Mutations in an antibody Fv modelled against a bacterial glutaredoxin

The Fv covered a largely helical surface of glutaredoxin from Pseudomonadota, where lysines and polar side chains lay among exposed hydrophobic ones. All structures and outcomes described here were predicted by computation, and none was checked by experiment.

Target: MAIVTMYYSDSCPFCKNAEKLLLSKGVEVDKIDTQQEPERFADIIAQIGSDSVPQIFIDGKHIGGFDDLSELDMDDELEPMLGLS

Starting design: VH: DVQLQESGPSLVKPSQTLSLTCSVTGDVTKAYFVSWIRKFPGNRLEYMGYVVLSGGTYYNPSLKSRISITRDTSKNQYYLDLNSVTTEDTATYYCANWWFEYWGQGTLVTVSA VL: DIVLTQSPATLSVTPGNSVSLSCRASQSIDTLLHWYQQKSHESPRLLIKFTTQSVSGIPSRFSGSGSGTDFTLSINSVETEDFGMYFCQQSYDDPYTFGGGTKLEIK

Backbone model:
Amino acid sequence: MAIVTMYYSDSCPFCKNAEKLLLSKGVEVDKIDTQQEPERFADIIAQIGSDSVPQIFIDGKHIGGFDDLSELDMDDELEPMLGLS
Amino acid sequence: DVQLQESGPSLVKPSQTLSLTCSVTGDVTKAYFVSWIRKFPGNRLEYMGYVVLSGGTYYNPSLKSRISITRDTSKNQYYLDLNSVTTEDTATYYCANWWFEYWGQGTLVTVSA
Amino acid sequence: DIVLTQSPATLSVTPGNSVSLSCRASQSIDTLLHWYQQKSHESPRLLIKFTTQSVSGIPSRFSGSGSGTDFTLSINSVETEDFGMYFCQQSYDDPYTFGGGTKLEIK
Repeated sequence: MAIVTMYYSDSCPFCKNAEKLLLSKGVEVDKIDTQQEPERFADIIAQIGSDSVPQIFIDGKHIGGFDDLSELDMDDELEPMLGLS
Repeated sequence: DVQLQESGPSLVKPSQTLSLTCSVTGDVTKAYFVSWIRKFPGNRLEYMGYVVLSGGTYYNPSLKSRISITRDTSKNQYYLDLNSVTTEDTATYYCANWWFEYWGQGTLVTVSA
Repeated sequence: DIVLTQSPATLSVTPGNSVSLSCRASQSIDTLLHWYQQKSHESPRLLIKFTTQSVSGIPSRFSGSGSGTDFTLSINSVETEDFGMYFCQQSYDDPYTFGGGTKLEIK
């Protein structure tokens, strides 16, 4: 079972949709509120070059945002990456 | 493939509790996130709420705490309870997964004295 | 709640012709808009997700476009099996809401 981390903010509809997509696969999501942990998010921004949310990591690997997650799912690549098939 | 199917009474009296079951067969991994939706006479659809695998729920505020959605993962069943029904709750009730790719066939529930 | 207004309420078309169905949101919902078909006595069938994304098993004559507040479902060369109700639905905010529907009928 993969470890899924998502950097998010409260008023982010794509974050809500990404979380629901991940929950629909039966995984838990470790959500990191970028407003409550700004130093941690600043380190991520420096690492990946983007301050947009959501930012999703699976087993420490940077996946990207909602569009990236959705593309993996459309290509049937998301479930294997999560360790589900 | 996954199949969802609603079951329960087709007739309920006012003030009673409407209780429905959504049974999931086939690939149950496609239904870890289950929603209930109803369609009123006149083709109006209303999203009622959901339950996720962890047991977390969301309920449409329009239902004013009359609604409860629960699950039994060992049976792959999801339950809708709607309390204190009136004739305005007459509708076809559906269960569906998150992406709404898989819907049950729907069950018509009439609320009548 | 976010209100989705569909127009026209009824659209009459001769099979073989193309049509466009409109859905307008009461506020910007980015691209978080989905389309469904429902025939008499059937459950809804997802046609398009996230404004433009195709769904497995749906004929390619169905396509979606738009963003923000104005969205369109296009049916290129309508077939007799396409007649029925069409609904839009938003996933931008809870509660999810549906449009009032457009009935597609034979002219």

Numbering runs sequentially along each chain. Binder residues are labelled VH or VL, and unlabelled residues belong to the target. The main target helix ran from P13 to K25. VL covered its beginning, with salt bridges to K16 and K20 and hydrogen bonds to N17, and also reached F66, S70 and M74. VH laid mostly aromatic side chains over K20, L21, S24, K25 and the loop residue G26, while VH K30 paired with E79. Each mutant was compared with the working design, the best one up to that point.

1. VL S91A, in CDR-L3, was inferior to the starting design by the score. The serine had hydrogen-bonded to N17 through its backbone and its side chain. Alanine kept only the backbone bond, which suggested that the hydroxyl was a useful partner for the asparagine amide.

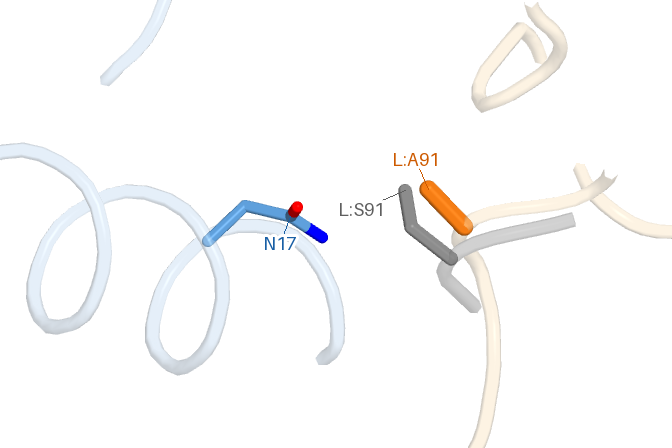
VL S91A beside target N17, with the old side chain in gray, the new one in orange and the target in blue. Throughout, dashed lines are the polar contacts of just the one model drawn; the description keeps to bonds found in a majority of the models.

2. VH Y50Q, in CDR-H2, was computed to be strongly unfavorable. The tyrosine had rested against K20, and an aromatic ring suits the long hydrocarbon stem of a lysine. Flexible, polar glutamine may have been a poor substitute, but the mutant could not be placed reliably on the target, so its contacts were unknown.

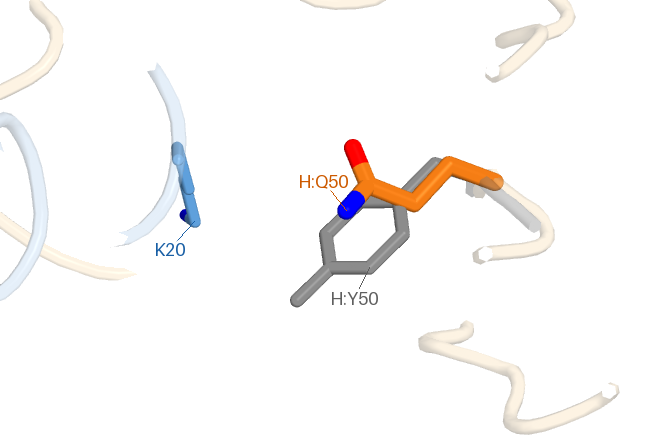
VH Y50Q near target K20, with the mutant laid onto the earlier design's pose.

3. VL Y96N, in CDR-L3, was superior by the score and became the working design. The tyrosine had lain against K20 and hydrogen-bonded to it, whereas asparagine only grazed it. Elsewhere, VH F33 gained contact with L23. The smaller residue may have let the helix settle differently against VH, though the contacts did not establish this.

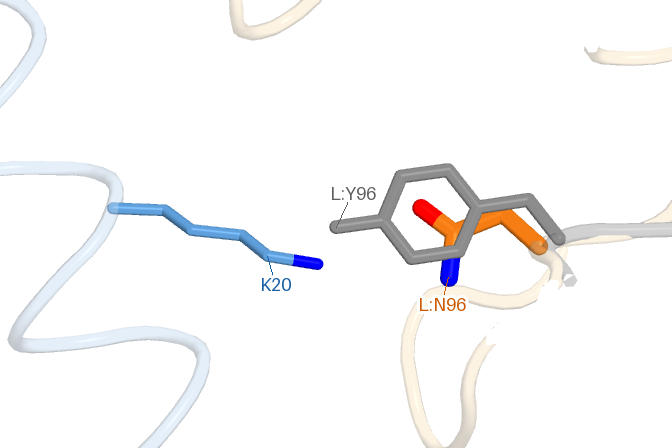
VL Y96N beside target K20.

4. VL D30E, in CDR-L1, left the score essentially unchanged and was not kept. Both acids lay against F14. An extra methylene preserved the charge and apparently offered the phenyl ring little more.

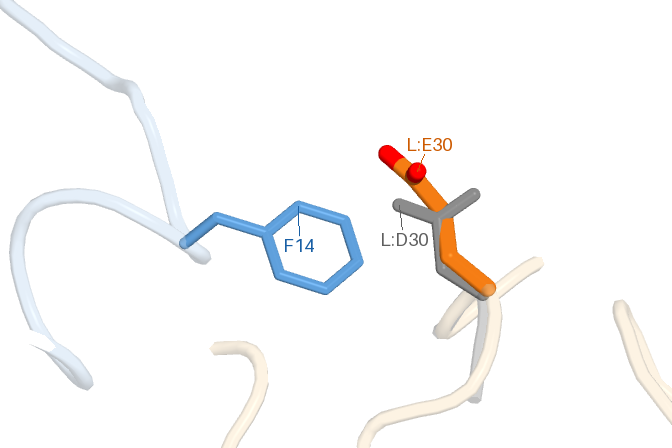
VL D30E beside target F14.

5. VH F33W, in CDR-H1, was far inferior by the score. Phenylalanine had spanned K20, L23 and S24, but tryptophan missed S24. VH Y32 also lost K25, VH Y50 lost K20 and VH L53 lost G26. The larger ring probably displaced the neighboring VH residues, and new contacts from VL K49 to D73 and VL F50 to N17 did not compensate.

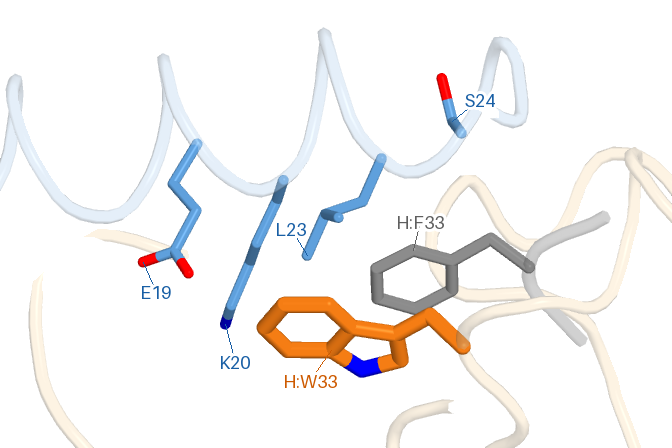
VH F33W among target E19, K20, L23 and S24.

6. For VL S91K, the computed effect was strongly unfavorable. The backbone bond to N17 survived, but the side-chain bond disappeared, as did the contact between VH F33 and L23. Lysine can donate hydrogen bonds, yet it was probably too long to stand in for serine, and it brought positive charge toward a lysine-bearing helix.

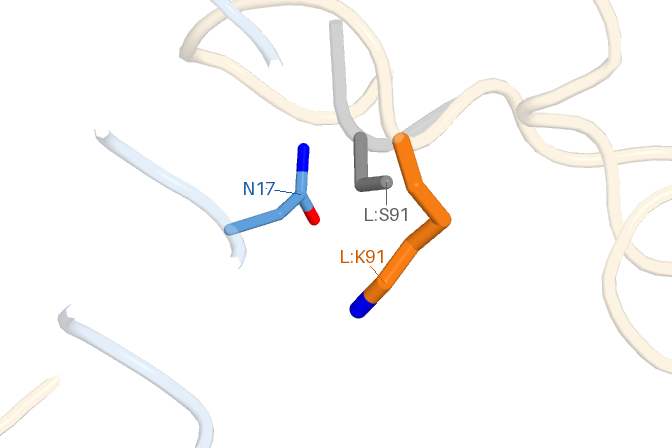
VL S91K beside target N17.

7. VL S91Y was also much inferior by the score. Tyrosine retained a hydroxyl, but at the far end of a bulky ring, and only its backbone bonded to N17. VH Y32 gained S24 and VH W98 gained L21, while VH F33 lost L23. The placement of the hydroxyl therefore seemed to matter more than its mere presence.

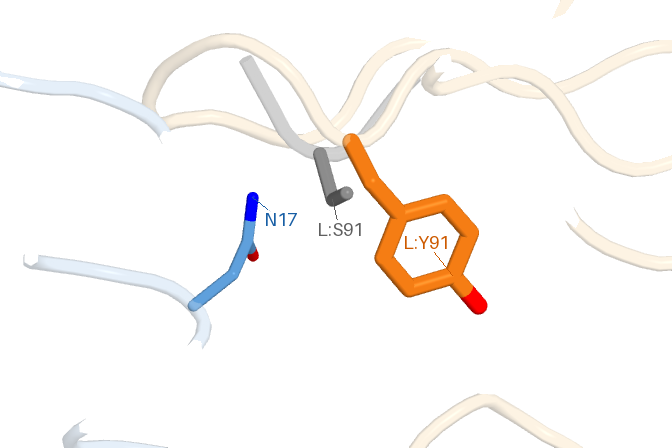
VL S91Y beside target N17.

8. VH W98F, in CDR-H3, was computed to be about neutral, and tryptophan was retained. Phenylalanine preserved the contacts with K20 and S24 and added L21. A smaller aromatic ring appeared sufficient to cover this part of the helix.

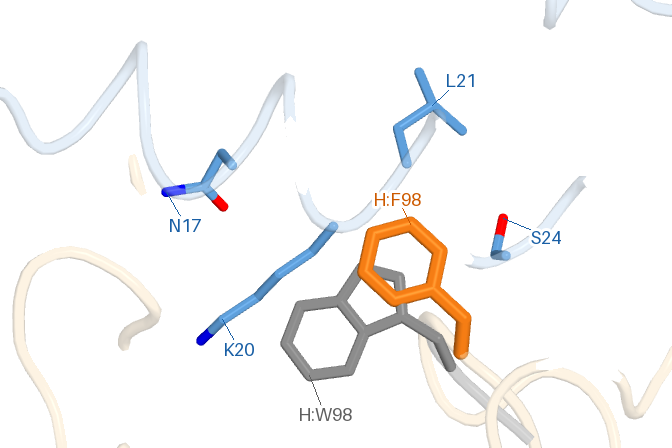
VH W98F among target N17, K20, L21 and S24.

9. VH W98Y likewise scored level with the working design and was not adopted. Its ring covered K20, L21 and S24, and it added hydrogen bonds to the backbone of N17 and L21. These brought no net gain, perhaps because burying a hydroxyl costs about as much as its new bonds return.

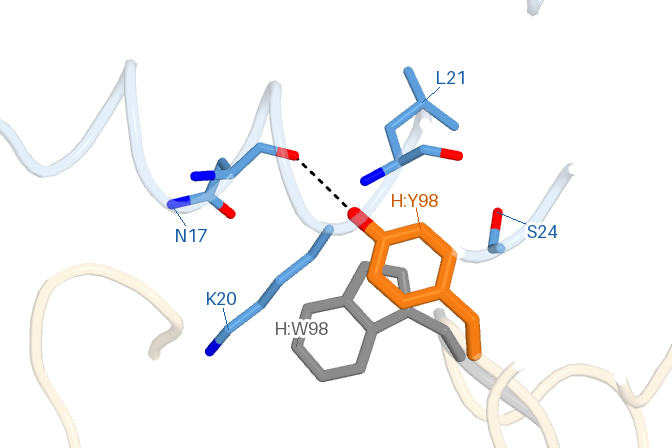
VH W98Y among target N17, K20, L21 and S24.

10. VL D94Y, in CDR-L3, proved highly unfavorable in the computation. The aspartate had formed a salt bridge with K20, which a neutral tyrosine could not supply. No dependable binding arrangement emerged for the mutant, so loss of the charge pair remained an inferred cause.

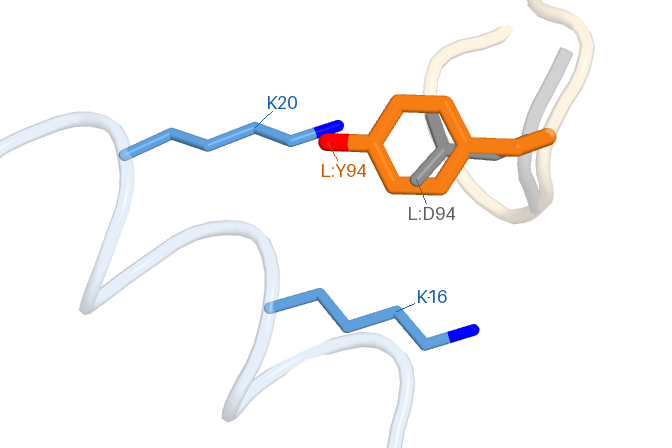
VL D94Y near target K16 and K20, with the mutant laid onto the earlier design's pose.

11. With VL D94W, the design was again far inferior by the score. Its position on the target was likewise uncertain. Both aromatic replacements removed the acid facing K20 and added bulk, so the two effects could not be separated.

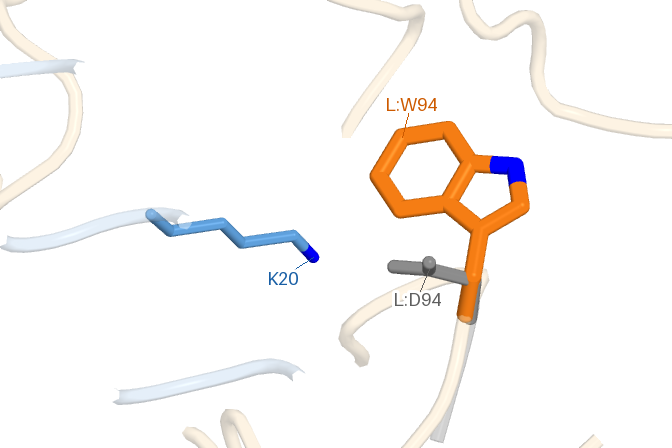
VL D94W near target K20, with the mutant laid onto the earlier design's pose.

12. VH Y32D, in CDR-H1, was computed to be very unfavorable. Tyrosine had covered K25 and G26 at the end of the helix, whereas aspartate merely brushed L23. The salt bridge from VH K30 to E79 was lost, along with the contacts of VH F33 with S24 and VH L53 with G26. VL gained a contact from F50 to N17 and salt bridges from K49 to D73 and D94 to K16, all named binder first. The ring had probably helped to hold the VH side in place.

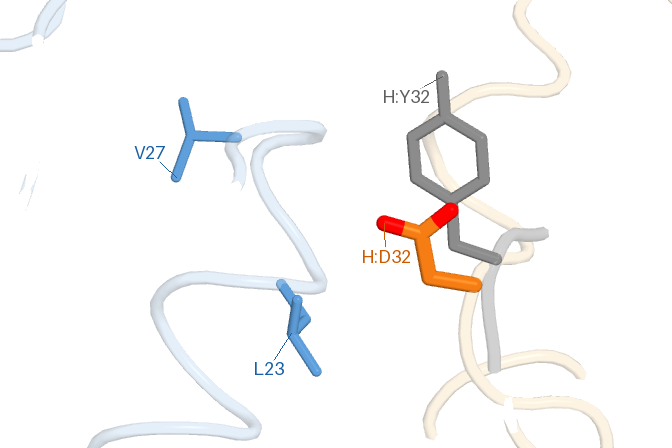
VH Y32D near target L23 and V27, with the old binder laid onto the new pose.

13. By the score, VH F33S was greatly inferior. Serine kept only a marginal contact with L23 in place of the ring's coverage of K20, L23 and S24, and VH Y50 came away from K20. Together with the tryptophan result, this suggested a site that needed a hydrophobic surface of about phenylalanine's size.

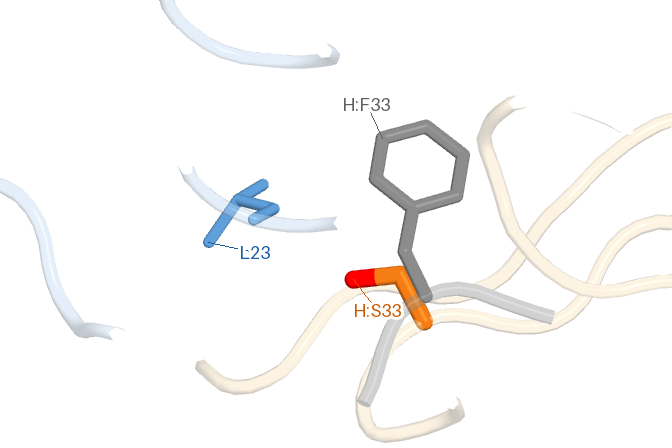
VH F33S near target L23, with the old binder laid onto the new pose.

14. VL D93Y, in CDR-L3, had a large unfavorable effect in the computation. Aspartate had paired with K16, while tyrosine found no lasting partner on the target. A new contact between VL L32 and F66 did not offset the change. As at VL position 94, an acid seemed better suited than a ring to the nearby lysines.

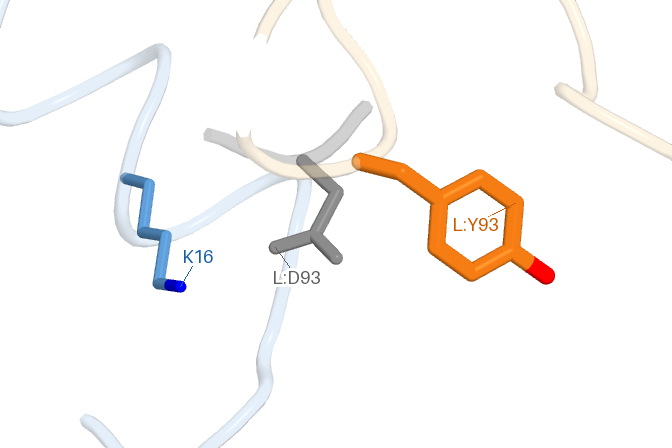
VL D93Y beside target K16.

15. VH W99L, in CDR-H3, was computed to be favorable and was carried forward alongside VL Y96N. Tryptophan had lain against N17 and L21, whereas leucine made no persistent target contact. The adjacent VH W98 gained L21 and gave up S24. Removing bulk may have allowed W98 to sit better, but the contacts alone did not explain the gain.

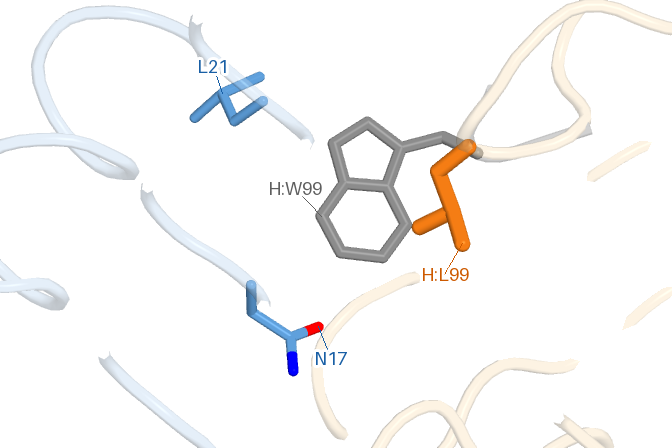
VH W99L near target N17 and L21.

16. VL L32M, in CDR-L1, was inferior to the new working design by the score. Both side chains touched P13, F14 and N17, so the contacts gave no explanation. Branched leucine may have fitted this partly hydrophobic patch better than the more flexible methionine.

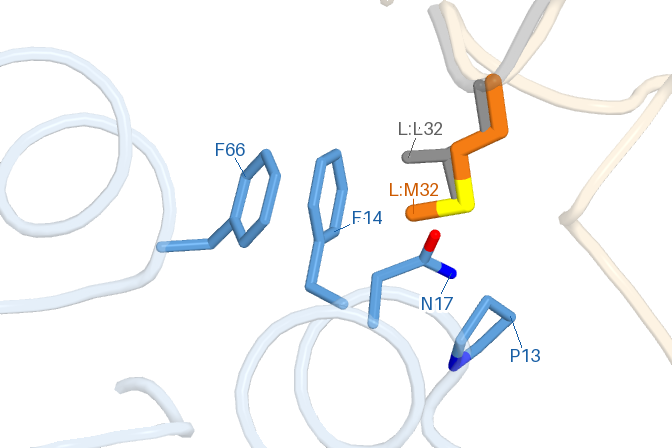
VL L32M among target P13, F14, N17 and F66.

17. VL S91H was computed to be unfavorable. Like the other replacements here, histidine bonded to N17 only through its backbone. VH V52 gained L23 and VH W98 regained S24, but VH F33 lost L23, VL L32 lost N17 and VL Q53 lost its hydrogen bond to S70. The ring apparently disturbed its surroundings without replacing the serine hydroxyl.

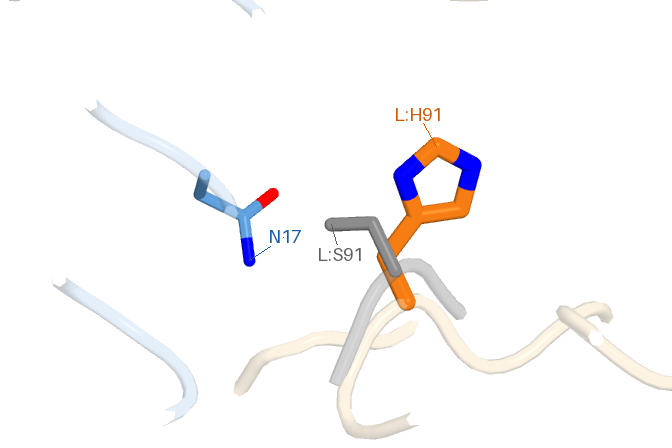
VL S91H beside target N17.

18. VH L53Y, in CDR-H2, made no appreciable difference to the score, and leucine stayed. Leucine had touched G26, whereas tyrosine had no consistent contact with the target. That contact with the loop therefore seemed to contribute little.

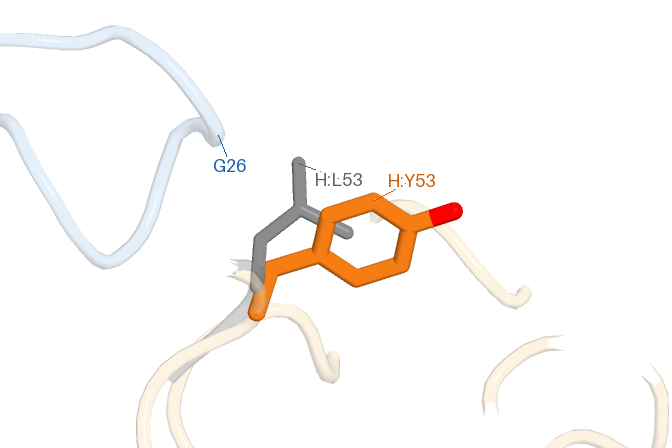
VH L53Y near target G26.

The best design overall was VL Y96N/VH W99L. It was far superior to the starting design by the score, and its interface was predicted with confidence. In this model, VH W98 covered N17, K20 and L21, and the framework residue VL K49 paired with D73. The salt bridge from VL D93 to K16 was no longer seen.

Final design: VH: DVQLQESGPSLVKPSQTLSLTCSVTGDVTKAYFVSWIRKFPGNRLEYMGYVVLSGGTYYNPSLKSRISITRDTSKNQYYLDLNSVTTEDTATYYCANWLFEYWGQGTLVTVSA VL: DIVLTQSPATLSVTPGNSVSLSCRASQSIDTLLHWYQQKSHESPRLLIKFTTQSVSGIPSRFSGSGSGTDFTLSINSVETEDFGMYFCQQSYDDPNTFGGGTKLEIK

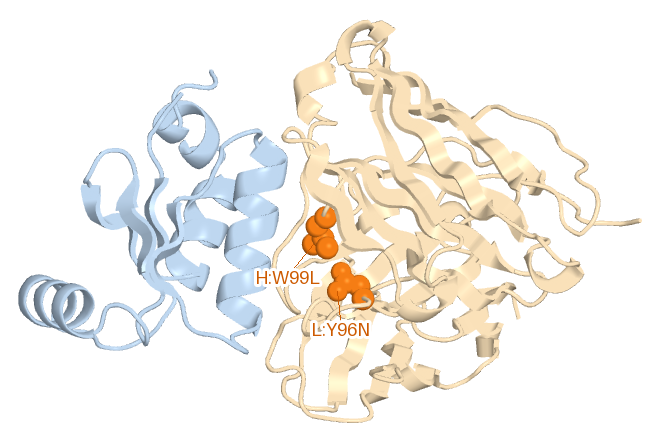
The whole final complex, with the target in pale blue, the binder in pale orange and the side chains that differ from the start as orange spheres.

The predictions favored a binder that gripped the P13–K25 helix with polar residues from VL and aromatic rings from VH. N17 was best served by serine at VL 91, and K20 by aspartate at VL 94 and tyrosine at VH 50. Phenylalanine at VH 33 suited K20, L23 and S24, tyrosine at VH 32 suited K25 and G26, and leucine at VL 32 suited P13 and F14. Aspartate was also preferred to tyrosine at VL 93, although its pairing with K16 did not persist. VH 98 accepted tryptophan, phenylalanine or tyrosine, and the substitutions tried at VL 30 and VH 53 mattered little.

The changes to avoid, by these predictions, were replacing the VL 91 serine, exchanging the CDR-L3 acids for rings, putting small or flexible polar residues in place of the rings at VH 32, 33 and 50, and enlarging VH 33. At VL 96 and VH 99, the predictions instead favored smaller side chains, asparagine and leucine, even though they made less direct contact with the target.